# Shaping an antibody interface against Tetragenococcus MazF

A lone tryptophan on a β-strand stands out in this largely polar, loop-rich site on MazF, the toxin of a Tetragenococcus toxin-antitoxin module. The binder was an antibody Fv, numbered here sequentially along each chain. All structures were predicted, and effects on binding were computed from them rather than measured.

Target: MNSKKSESYLPERQDIVWIDFDPSKGKEIQKRRPAVIVSSKKYSQLTGLTVVIPVTHATNNRFLNTDFLVPIQDGKVNGFANPLQIFSFDFKKRKIKKAGQVNDAAYAKIQQTLLFVVSSSNG

Starting design and first lead: VH: EVQLVESGGGLVQPKGSLKLSCATSGFSSGKILLHWVRQAPGKDLEWVARILDARFGYATYYAASVKDRITISRDDSQSMLYLEMNSLRSEDTAMYYCVRTEYDLSGKPTDFWGQGTTLTVSS VL: EIQMTQTTSSLSASLGDRVTISCRASQDIDNNLNWYQQQPDGAVKLLIYYADKLESGVPSRFSGSGSGTDYSLTITNLEQEDIATYFCQQIYLLPLTFGGGTKLEIK

A model of the two together, with the target as the first chain:
Amino acid sequence: MNSKKSESYLPERQDIVWIDFDPSKGKEIQKRRPAVIVSSKKYSQLTGLTVVIPVTHATNNRFLNTDFLVPIQDGKVNGFANPLQIFSFDFKKRKIKKAGQVNDAAYAKIQQTLLFVVSSSNG
Amino acid sequence: EVQLVESGGGLVQPKGSLKLSCATSGFSSGKILLHWVRQAPGKDLEWVARILDARFGYATYYAASVKDRITISRDDSQSMLYLEMNSLRSEDTAMYYCVRTEYDLSGKPTDFWGQGTTLTVSS
Amino acid sequence: EIQMTQTTSSLSASLGDRVTISCRASQDIDNNLNWYQQQPDGAVKLLIYYADKLESGVPSRFSGSGSGTDYSLTITNLEQEDIATYFCQQIYLLPLTFGGGTKLEIK
């Protein structure tokens, strides 16, 4: 009797993933696209959710301020992460797949901007 | 004004080594990506390598065809970009272009290409 | 990796003509496509970025179109200075890849 060896991927912060952004509305990102994981594996294990930042082309960014865009070029991805655009998703329903990990300098920049977004002080 | 001047090309024996240089001038407050692109005689342009700036830890990225044989680096104090090439093969014979891509705050790119320098690997 | 195909390697046209150069990607690249002009002396410049956006200093007779896997560069009112080879490039995934080029000649 063989034990089941089913093990689903649990997203961990700093991971680059492919994930479905549809269904979406308005100015939300559409289609299956790369994203950076910014929530912990434990959060995903407990909730079935993950927090992601999409990776898009710089000139297709509707917020028009590239000082916040972080180049993402790991996992064969070529684009920019926009830490001002944050999503919380059911990652299993959105067919998450790991593609790699963001380099430390780029991830530190993403974290810095996230703290700016969610911090009680403007900074 | 941005100017890119490649140098260091020449004739090299197989399995030899060569270091290409690119003098870049001009200063921009925008995001700067530095690349090497090559074109073998009668062939397509081929992206070779990319290096990010200090804000992102000078992260480097390589085409699979050249990984482990080629090192991209930059020296911002001297405004120099380098491509160090080892274990050279006949297929490395090409015109090598230094390329700088700048993005303004709206994400619009501006490309600057050097004139190229020729590397010939003897047969 | 993503392959870029320009099926027309050479094209002849007359001054004043309208020409269209095609480029096909092996997968959807979501408009992450650039067009470059390479002069006979080897000098290269960006013409079109993100499929349909004109780079600064490029004449308005150049335009880009397309989506998904199929893209085109159109040159209207063809001039002598347009003798060049035109390359598409996808910037969607690494490695960045170029099409084989289309050499444009004036009759």

## The Gln73–Asn78 loop and the CDR-H3 tip

Under heavy-chain Arg50Ile with light-chain Leu94Lys, predicted binding was far worse. Arg50 had hydrogen-bonded to target Gln73 and Asn78, while Leu94 lay against both and paired its backbone with target Lys76. The variant had no reliable pose. Lost hydrogen bonds or a new positive charge near target Lys76 could have been responsible.

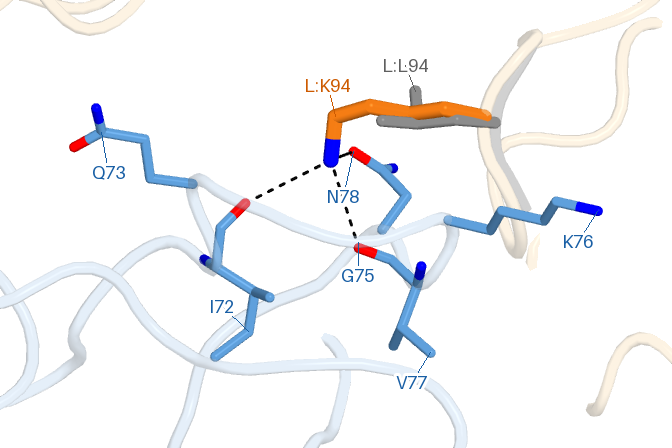
Light-chain Leu94Lys, with the old side chain gray, the new one orange, and target residues including Gln73, Lys76 and Asn78 blue. Each close-up shows one of several predicted models, with close polar atoms joined by dashes; the text counts only contacts that most of the models share.

Following heavy-chain Arg50Tyr/Leu105Tyr/Gly107Leu, the modelled complex showed severely impaired binding and no settled arrangement. Besides removing the arginine, this round enlarged Leu105, whose backbone had bonded to target Thr66, and Gly107, which had skimmed target Ala58, Thr59 and Thr66. The CDR-H3 tip may have lacked room for that bulk.

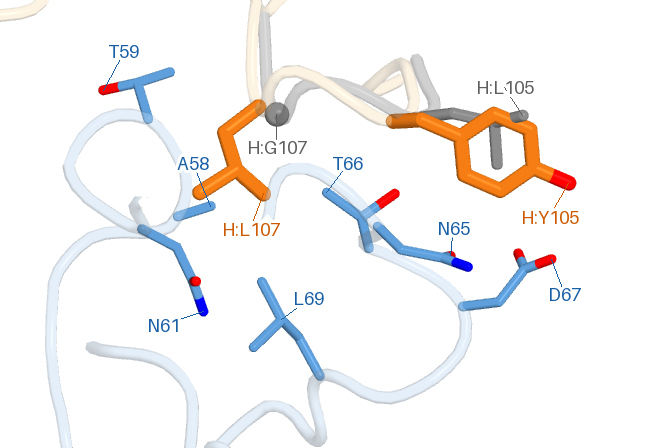
Heavy-chain Leu105Tyr/Gly107Leu laid onto the earlier pose, near target Ala58, Thr59 and Thr66.

Carrying heavy-chain Asp104Lys/Ser106Ala and light-chain Tyr92Asn, the binder was predicted to bind much less well than the current lead. Asp104 had made a backbone hydrogen bond with target Thr66, Ser106 had only brushed that loop, and Tyr92 had rested on target Trp18. Asparagine is a poor replacement for an aromatic face, but with no dependable pose, the charge reversal was equally suspect.

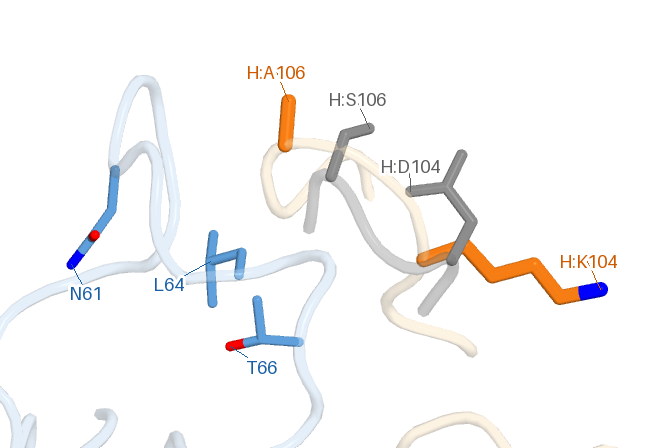
Heavy-chain Asp104Lys/Ser106Ala beside target Asn61, Leu64 and Thr66.

Upon heavy-chain Arg50Gln with light-chain Tyr50Gln/Leu94Asn, the complex was expected to form far less readily, and its geometry was uncertain. Amides replaced the arginine reaching target Gln73 and Asn78, the ring against target His57, and the leucine along target Lys76. They can hydrogen-bond, but perhaps offered too little reach or nonpolar surface.

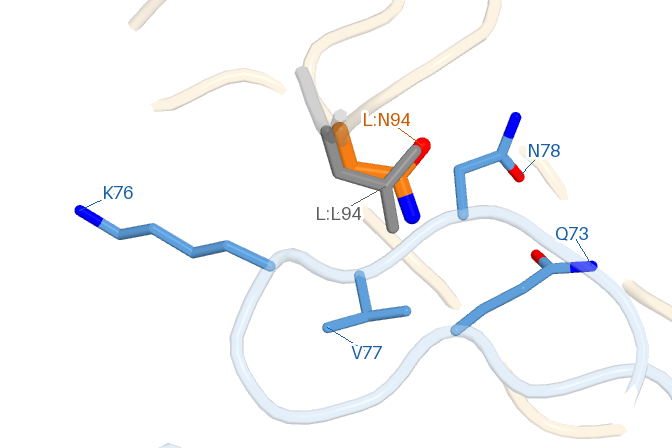
Light-chain Leu94Asn laid onto the earlier pose, by target Gln73, Lys76 and Asn78.

For heavy-chain Ser106Asp alone, the computed result was tighter binding. The serine had grazed target Ala58, Thr59, Leu64 and Thr66, whereas the aspartate sat loosely by target Asn60, Asn61 and Arg62, whose positive charge may have suited it.

The clearer changes were elsewhere. Heavy-chain Arg55 gained a salt bridge to target Asp67, heavy-chain Tyr103 met target Leu64, and heavy-chain Gly107 paired backbones with target Asn60. The CDR-H3 backbone bonds to target Thr66 disappeared, as did light-chain Tyr50's packing against target His57. The benefit probably came from reseating the loop, and this variant became the current lead.

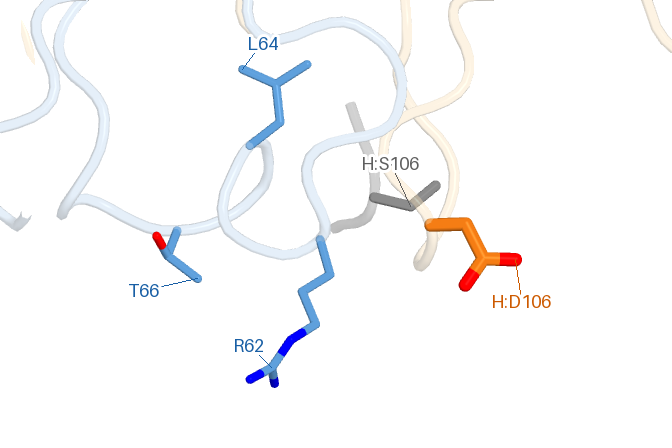
Heavy-chain Ser106Asp with target Arg62, Leu64 and Thr66.

## Around Phe80, the basic patch and the neighbouring loops

Combining heavy-chain Tyr103Trp with light-chain Asp30Gln/Ile91Leu hurt predicted binding badly. Tyr103 had nestled against target Leu64 and Phe80, Asp30 had formed salt bridges with target Lys31 and Arg33, and Ile91 had contacted target His57 and Asn78. No trustworthy pose emerged, so the lost charge and the larger ring remained only plausible causes.

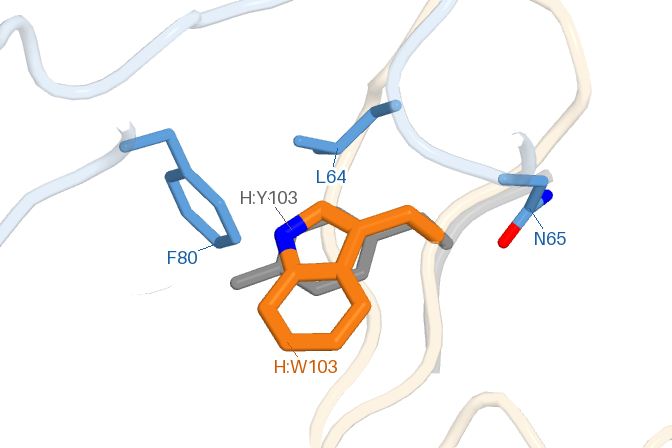
Heavy-chain Tyr103Trp laid onto the earlier pose, near target Leu64, Asn65 and Phe80.

Under heavy-chain Asp104Gln/Asp106Glu with light-chain Leu94Ser, modelled binding was much worse, and the antibody could not be placed reliably. Asp104 had made a backbone hydrogen bond with target Asn65, and Asp106 had hovered near target Arg62. Leu94 had covered target Gln73 and Lys76 through Asn78, a surface that serine was probably too small to fill, though its effect was not isolated.

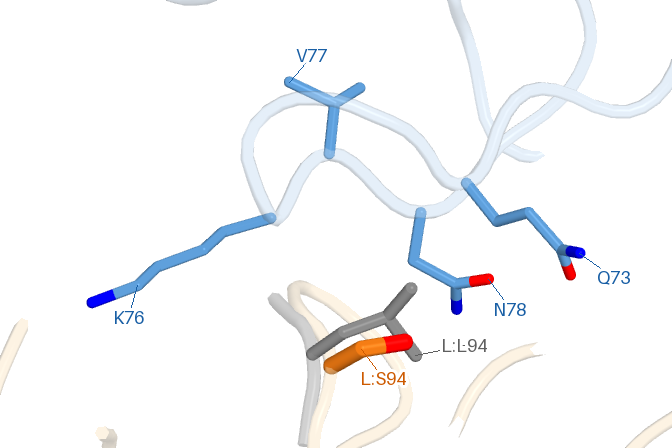
Light-chain Leu94Ser laid onto the earlier pose, against target Gln73, Lys76, Val77 and Asn78.

Following heavy-chain Tyr103Trp/Asp106Asn with light-chain Asp30Tyr, the prediction showed sharply impaired binding without a clear pose. The ring beside target Leu64 and Phe80 grew again, and the acids near target Arg62 and the target's Lys31/Arg33 pair were neutralized. Crowding, poorer charge matching or both could have contributed.

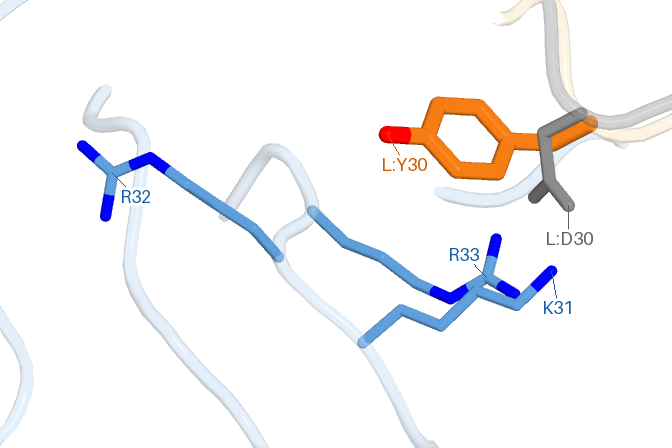
Light-chain Asp30Tyr laid onto the earlier pose, facing target Lys31, Arg32 and Arg33.

Carrying heavy-chain Phe56Tyr/Gly57Glu/Gly107Asp, the binder fell far below the current lead in computed binding and had no convincing placement. Phe56 had leaned on target Val70, Pro71 and Lys109, Gly57 had grazed target Ala105, and Gly107 had bonded to the backbone of target Asn60. Glycine permits close approaches and unusual backbone angles, which the acids may have prevented.

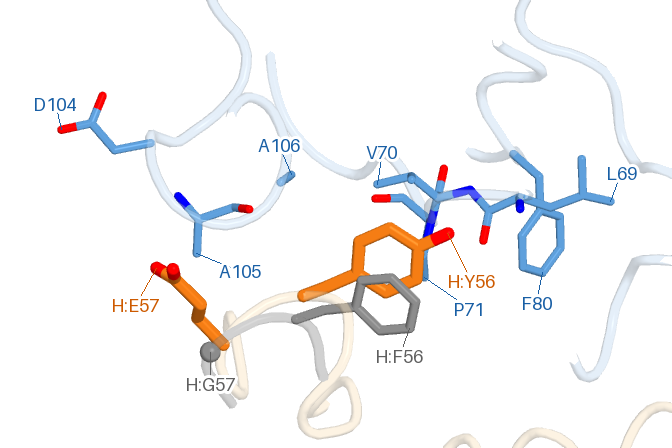
Heavy-chain Phe56Tyr/Gly57Glu laid onto the earlier pose, near target Val70, Pro71 and Ala105.

## His57 and the stretch from Leu64 to Phe80

Upon heavy-chain Thr101Ser with light-chain Ile91Leu, the complex was predicted to form more readily. Neither residue at heavy-chain 101 touched the target steadily. Light-chain Leu91 kept the backbone hydrogen bond with target Asn78 but gave up isoleucine's contacts with target His57, which instead gained a backbone bond from light-chain Tyr92.

Heavy-chain Lys31 also gained a bond to the backbone of target Leu64, and heavy-chain Pro109 replaced light-chain Lys53 against target Thr59. This suggested a subtle repacking, attributable to neither substitution alone. Both were carried forward.

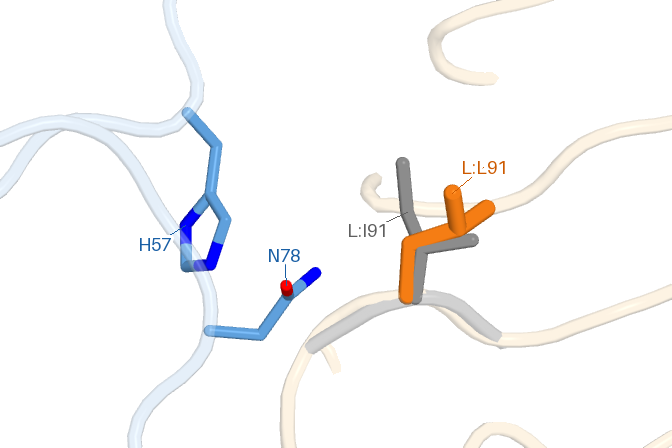
Light-chain Ile91Leu with target His57 and Asn78.

For heavy-chain Arg55Gln with light-chain Asn32Leu/Tyr50Trp, the computation gave much weaker binding and no credible pose. Glutamine could not preserve Arg55's salt bridge to target Asp67, nor could leucine's side chain hydrogen-bond to target His57 as Asn32 had. Tyr50 had only skirted target His57 and Thr59, so the tryptophan's role was unclear.

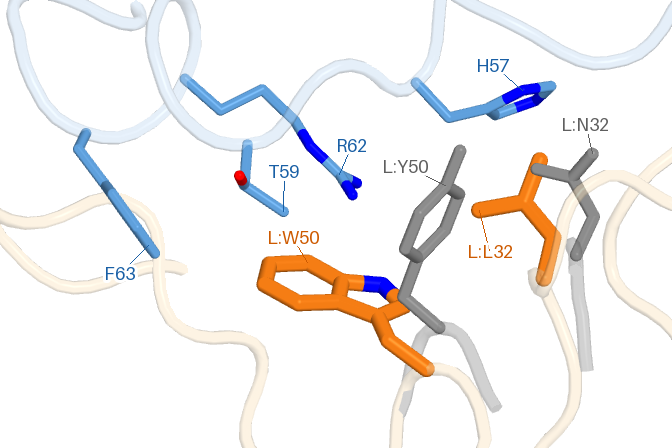
Light-chain Asn32Leu/Tyr50Trp near target His57, Thr59 and Arg62.

Pairing heavy-chain Lys31Arg with light-chain Asn32Tyr hurt modelled binding greatly. The lysine had bonded to the backbones of target Leu64, Thr66 and Leu69 and touched target Phe80, whereas the arginine found no lasting contact. Tyr32 stayed against target His57, bonding to its backbone and to target Arg33. Meanwhile, CDR-H3 lost contacts with target Thr59, Asn60 and Asn65. The heavy-chain losses apparently outweighed the tyrosine's gains.

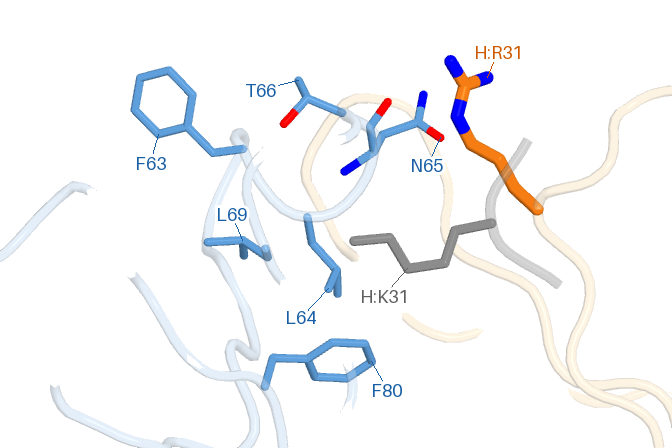
Heavy-chain Lys31Arg among target Leu64, Thr66, Leu69 and Phe80.

Under heavy-chain Phe56Gly/Pro109Leu with light-chain Asn32Lys, expected binding was far worse, with the pose unresolved. Glycine removed the ring covering target Val70, Pro71 and Lys109, probably at a cost in packing. However, the proline on target Thr59 and the asparagine bonded to target His57 went too.

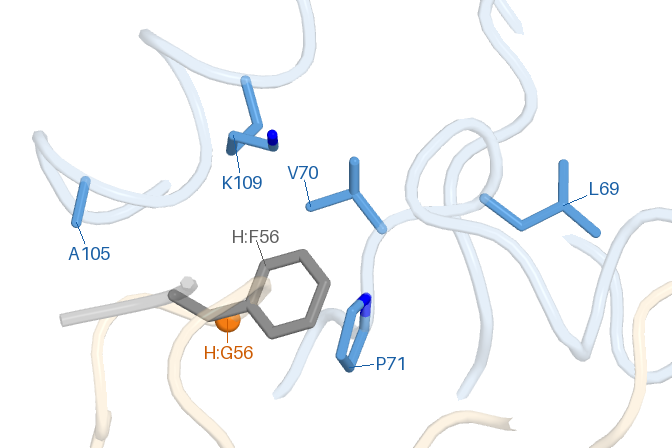
Heavy-chain Phe56Gly laid onto the earlier pose, by target Val70, Pro71 and Lys109.

Following heavy-chain Lys31Arg/Leu33Phe/Ala54Lys, the predicted complex showed improved binding. Arg31 traded the lysine's contacts for a hydrogen bond to target Asn65. Leu33 had scarcely reached target Pro71 and Phe80, but Phe33 packed against the latter, while heavy-chain position 54 remained without steady contact.

Heavy-chain Leu52 shifted from target Gln73 to Phe80, and heavy-chain Arg55 bonded to target Leu64 and Asn65. Heavy-chain Arg50 let go of target Gln73, and heavy-chain Phe56 of target Val70. Better burial of target Phe80 was an attractive explanation, although no variant isolated it. All three substitutions entered the current lead.

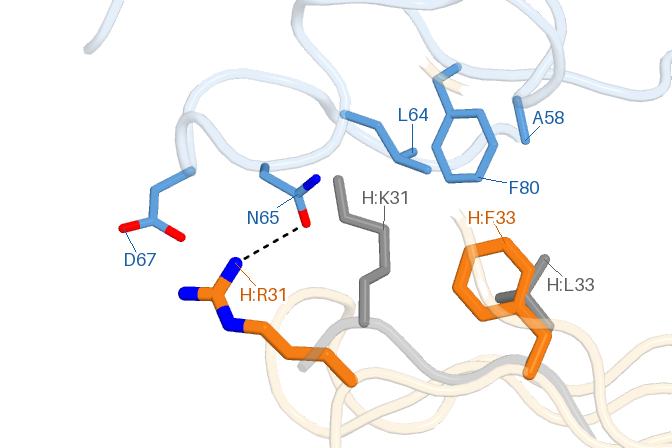
Heavy-chain Lys31Arg/Leu33Phe near target Leu64, Asn65 and Phe80, with the old binder laid onto the new pose.

Carrying heavy-chain Thr110Ser and light-chain Asn32Tyr, the binder was about unchanged in predicted binding, so the current lead stayed. Heavy-chain position 110 had no steady contact either way. Tyr32 exchanged a hydrogen bond to target His57 for packing against it, while heavy-chain Arg31 and Pro109 lost target Asn65 and Thr59, respectively. The contacts did not clearly explain why those losses cost so little.

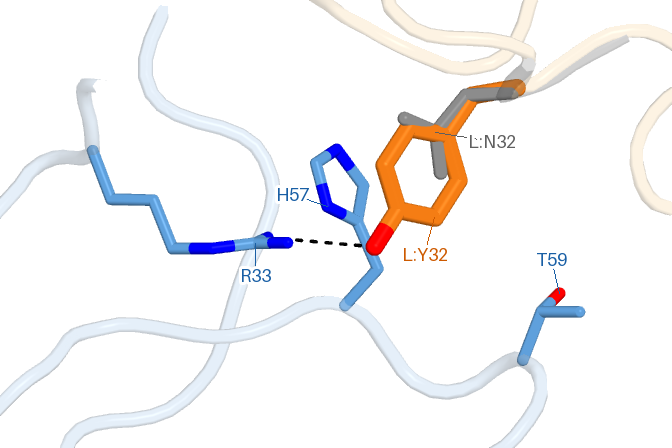
Light-chain Asn32Tyr with target Arg33, His57 and Thr59.

## The whole interface

The best design carried heavy-chain Lys31Arg/Leu33Phe/Ala54Lys/Thr101Ser/Ser106Asp and light-chain Ile91Leu. It had a confidently modelled interface and far better predicted binding than the start.

Final design: VH: EVQLVESGGGLVQPKGSLKLSCATSGFSSGRIFLHWVRQAPGKDLEWVARILDKRFGYATYYAASVKDRITISRDDSQSMLYLEMNSLRSEDTAMYYCVRSEYDLDGKPTDFWGQGTTLTVSS VL: EIQMTQTTSSLSASLGDRVTISCRASQDIDNNLNWYQQQPDGAVKLLIYYADKLESGVPSRFSGSGSGTDYSLTITNLEQEDIATYFCQQLYLLPLTFGGGTKLEIK

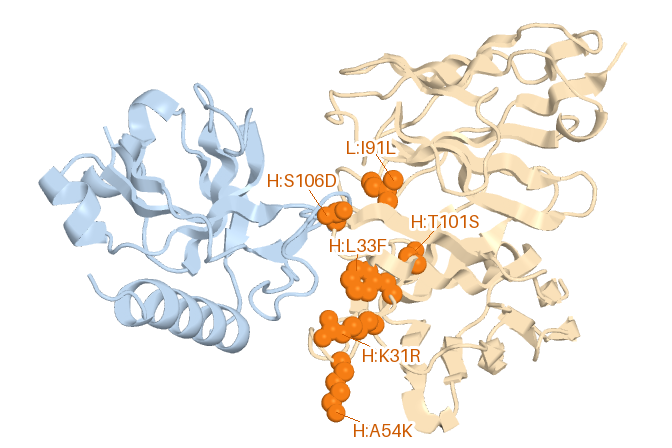
The final complex, with the target pale blue, the binder pale orange and the substituted side chains as orange spheres.

On the heavy chain, the predictions favored nonpolar Phe33, Leu52 and Phe56 around target Phe80, with Tyr103 against target Leu64. Around that cluster, heavy-chain Arg31 and Arg55 hydrogen-bonded to target Asn65, and heavy-chain Arg50 to target Asn78. The CDR-H3 tip did best with Gly107 beside Asp106, the only substitution that helped when tested alone.

On the light chain, they favored an acid at position 30 facing target Lys31 and Arg33, and asparagine or, in the last background, tyrosine at position 32 beside target His57. Light-chain Tyr92 and Leu93 covered target Trp18, while light-chain Leu91 and Leu94 made backbone bonds along the target's Lys76–Asn78 stretch.

The predictions disfavored variants that replaced heavy-chain Arg50 or Phe56, enlarged heavy-chain Tyr103 or Gly107, neutralized light-chain Asp30, or made light-chain Leu94 polar. Each of those changes came bundled with others, so treat them as risks to avoid rather than proven individual causes.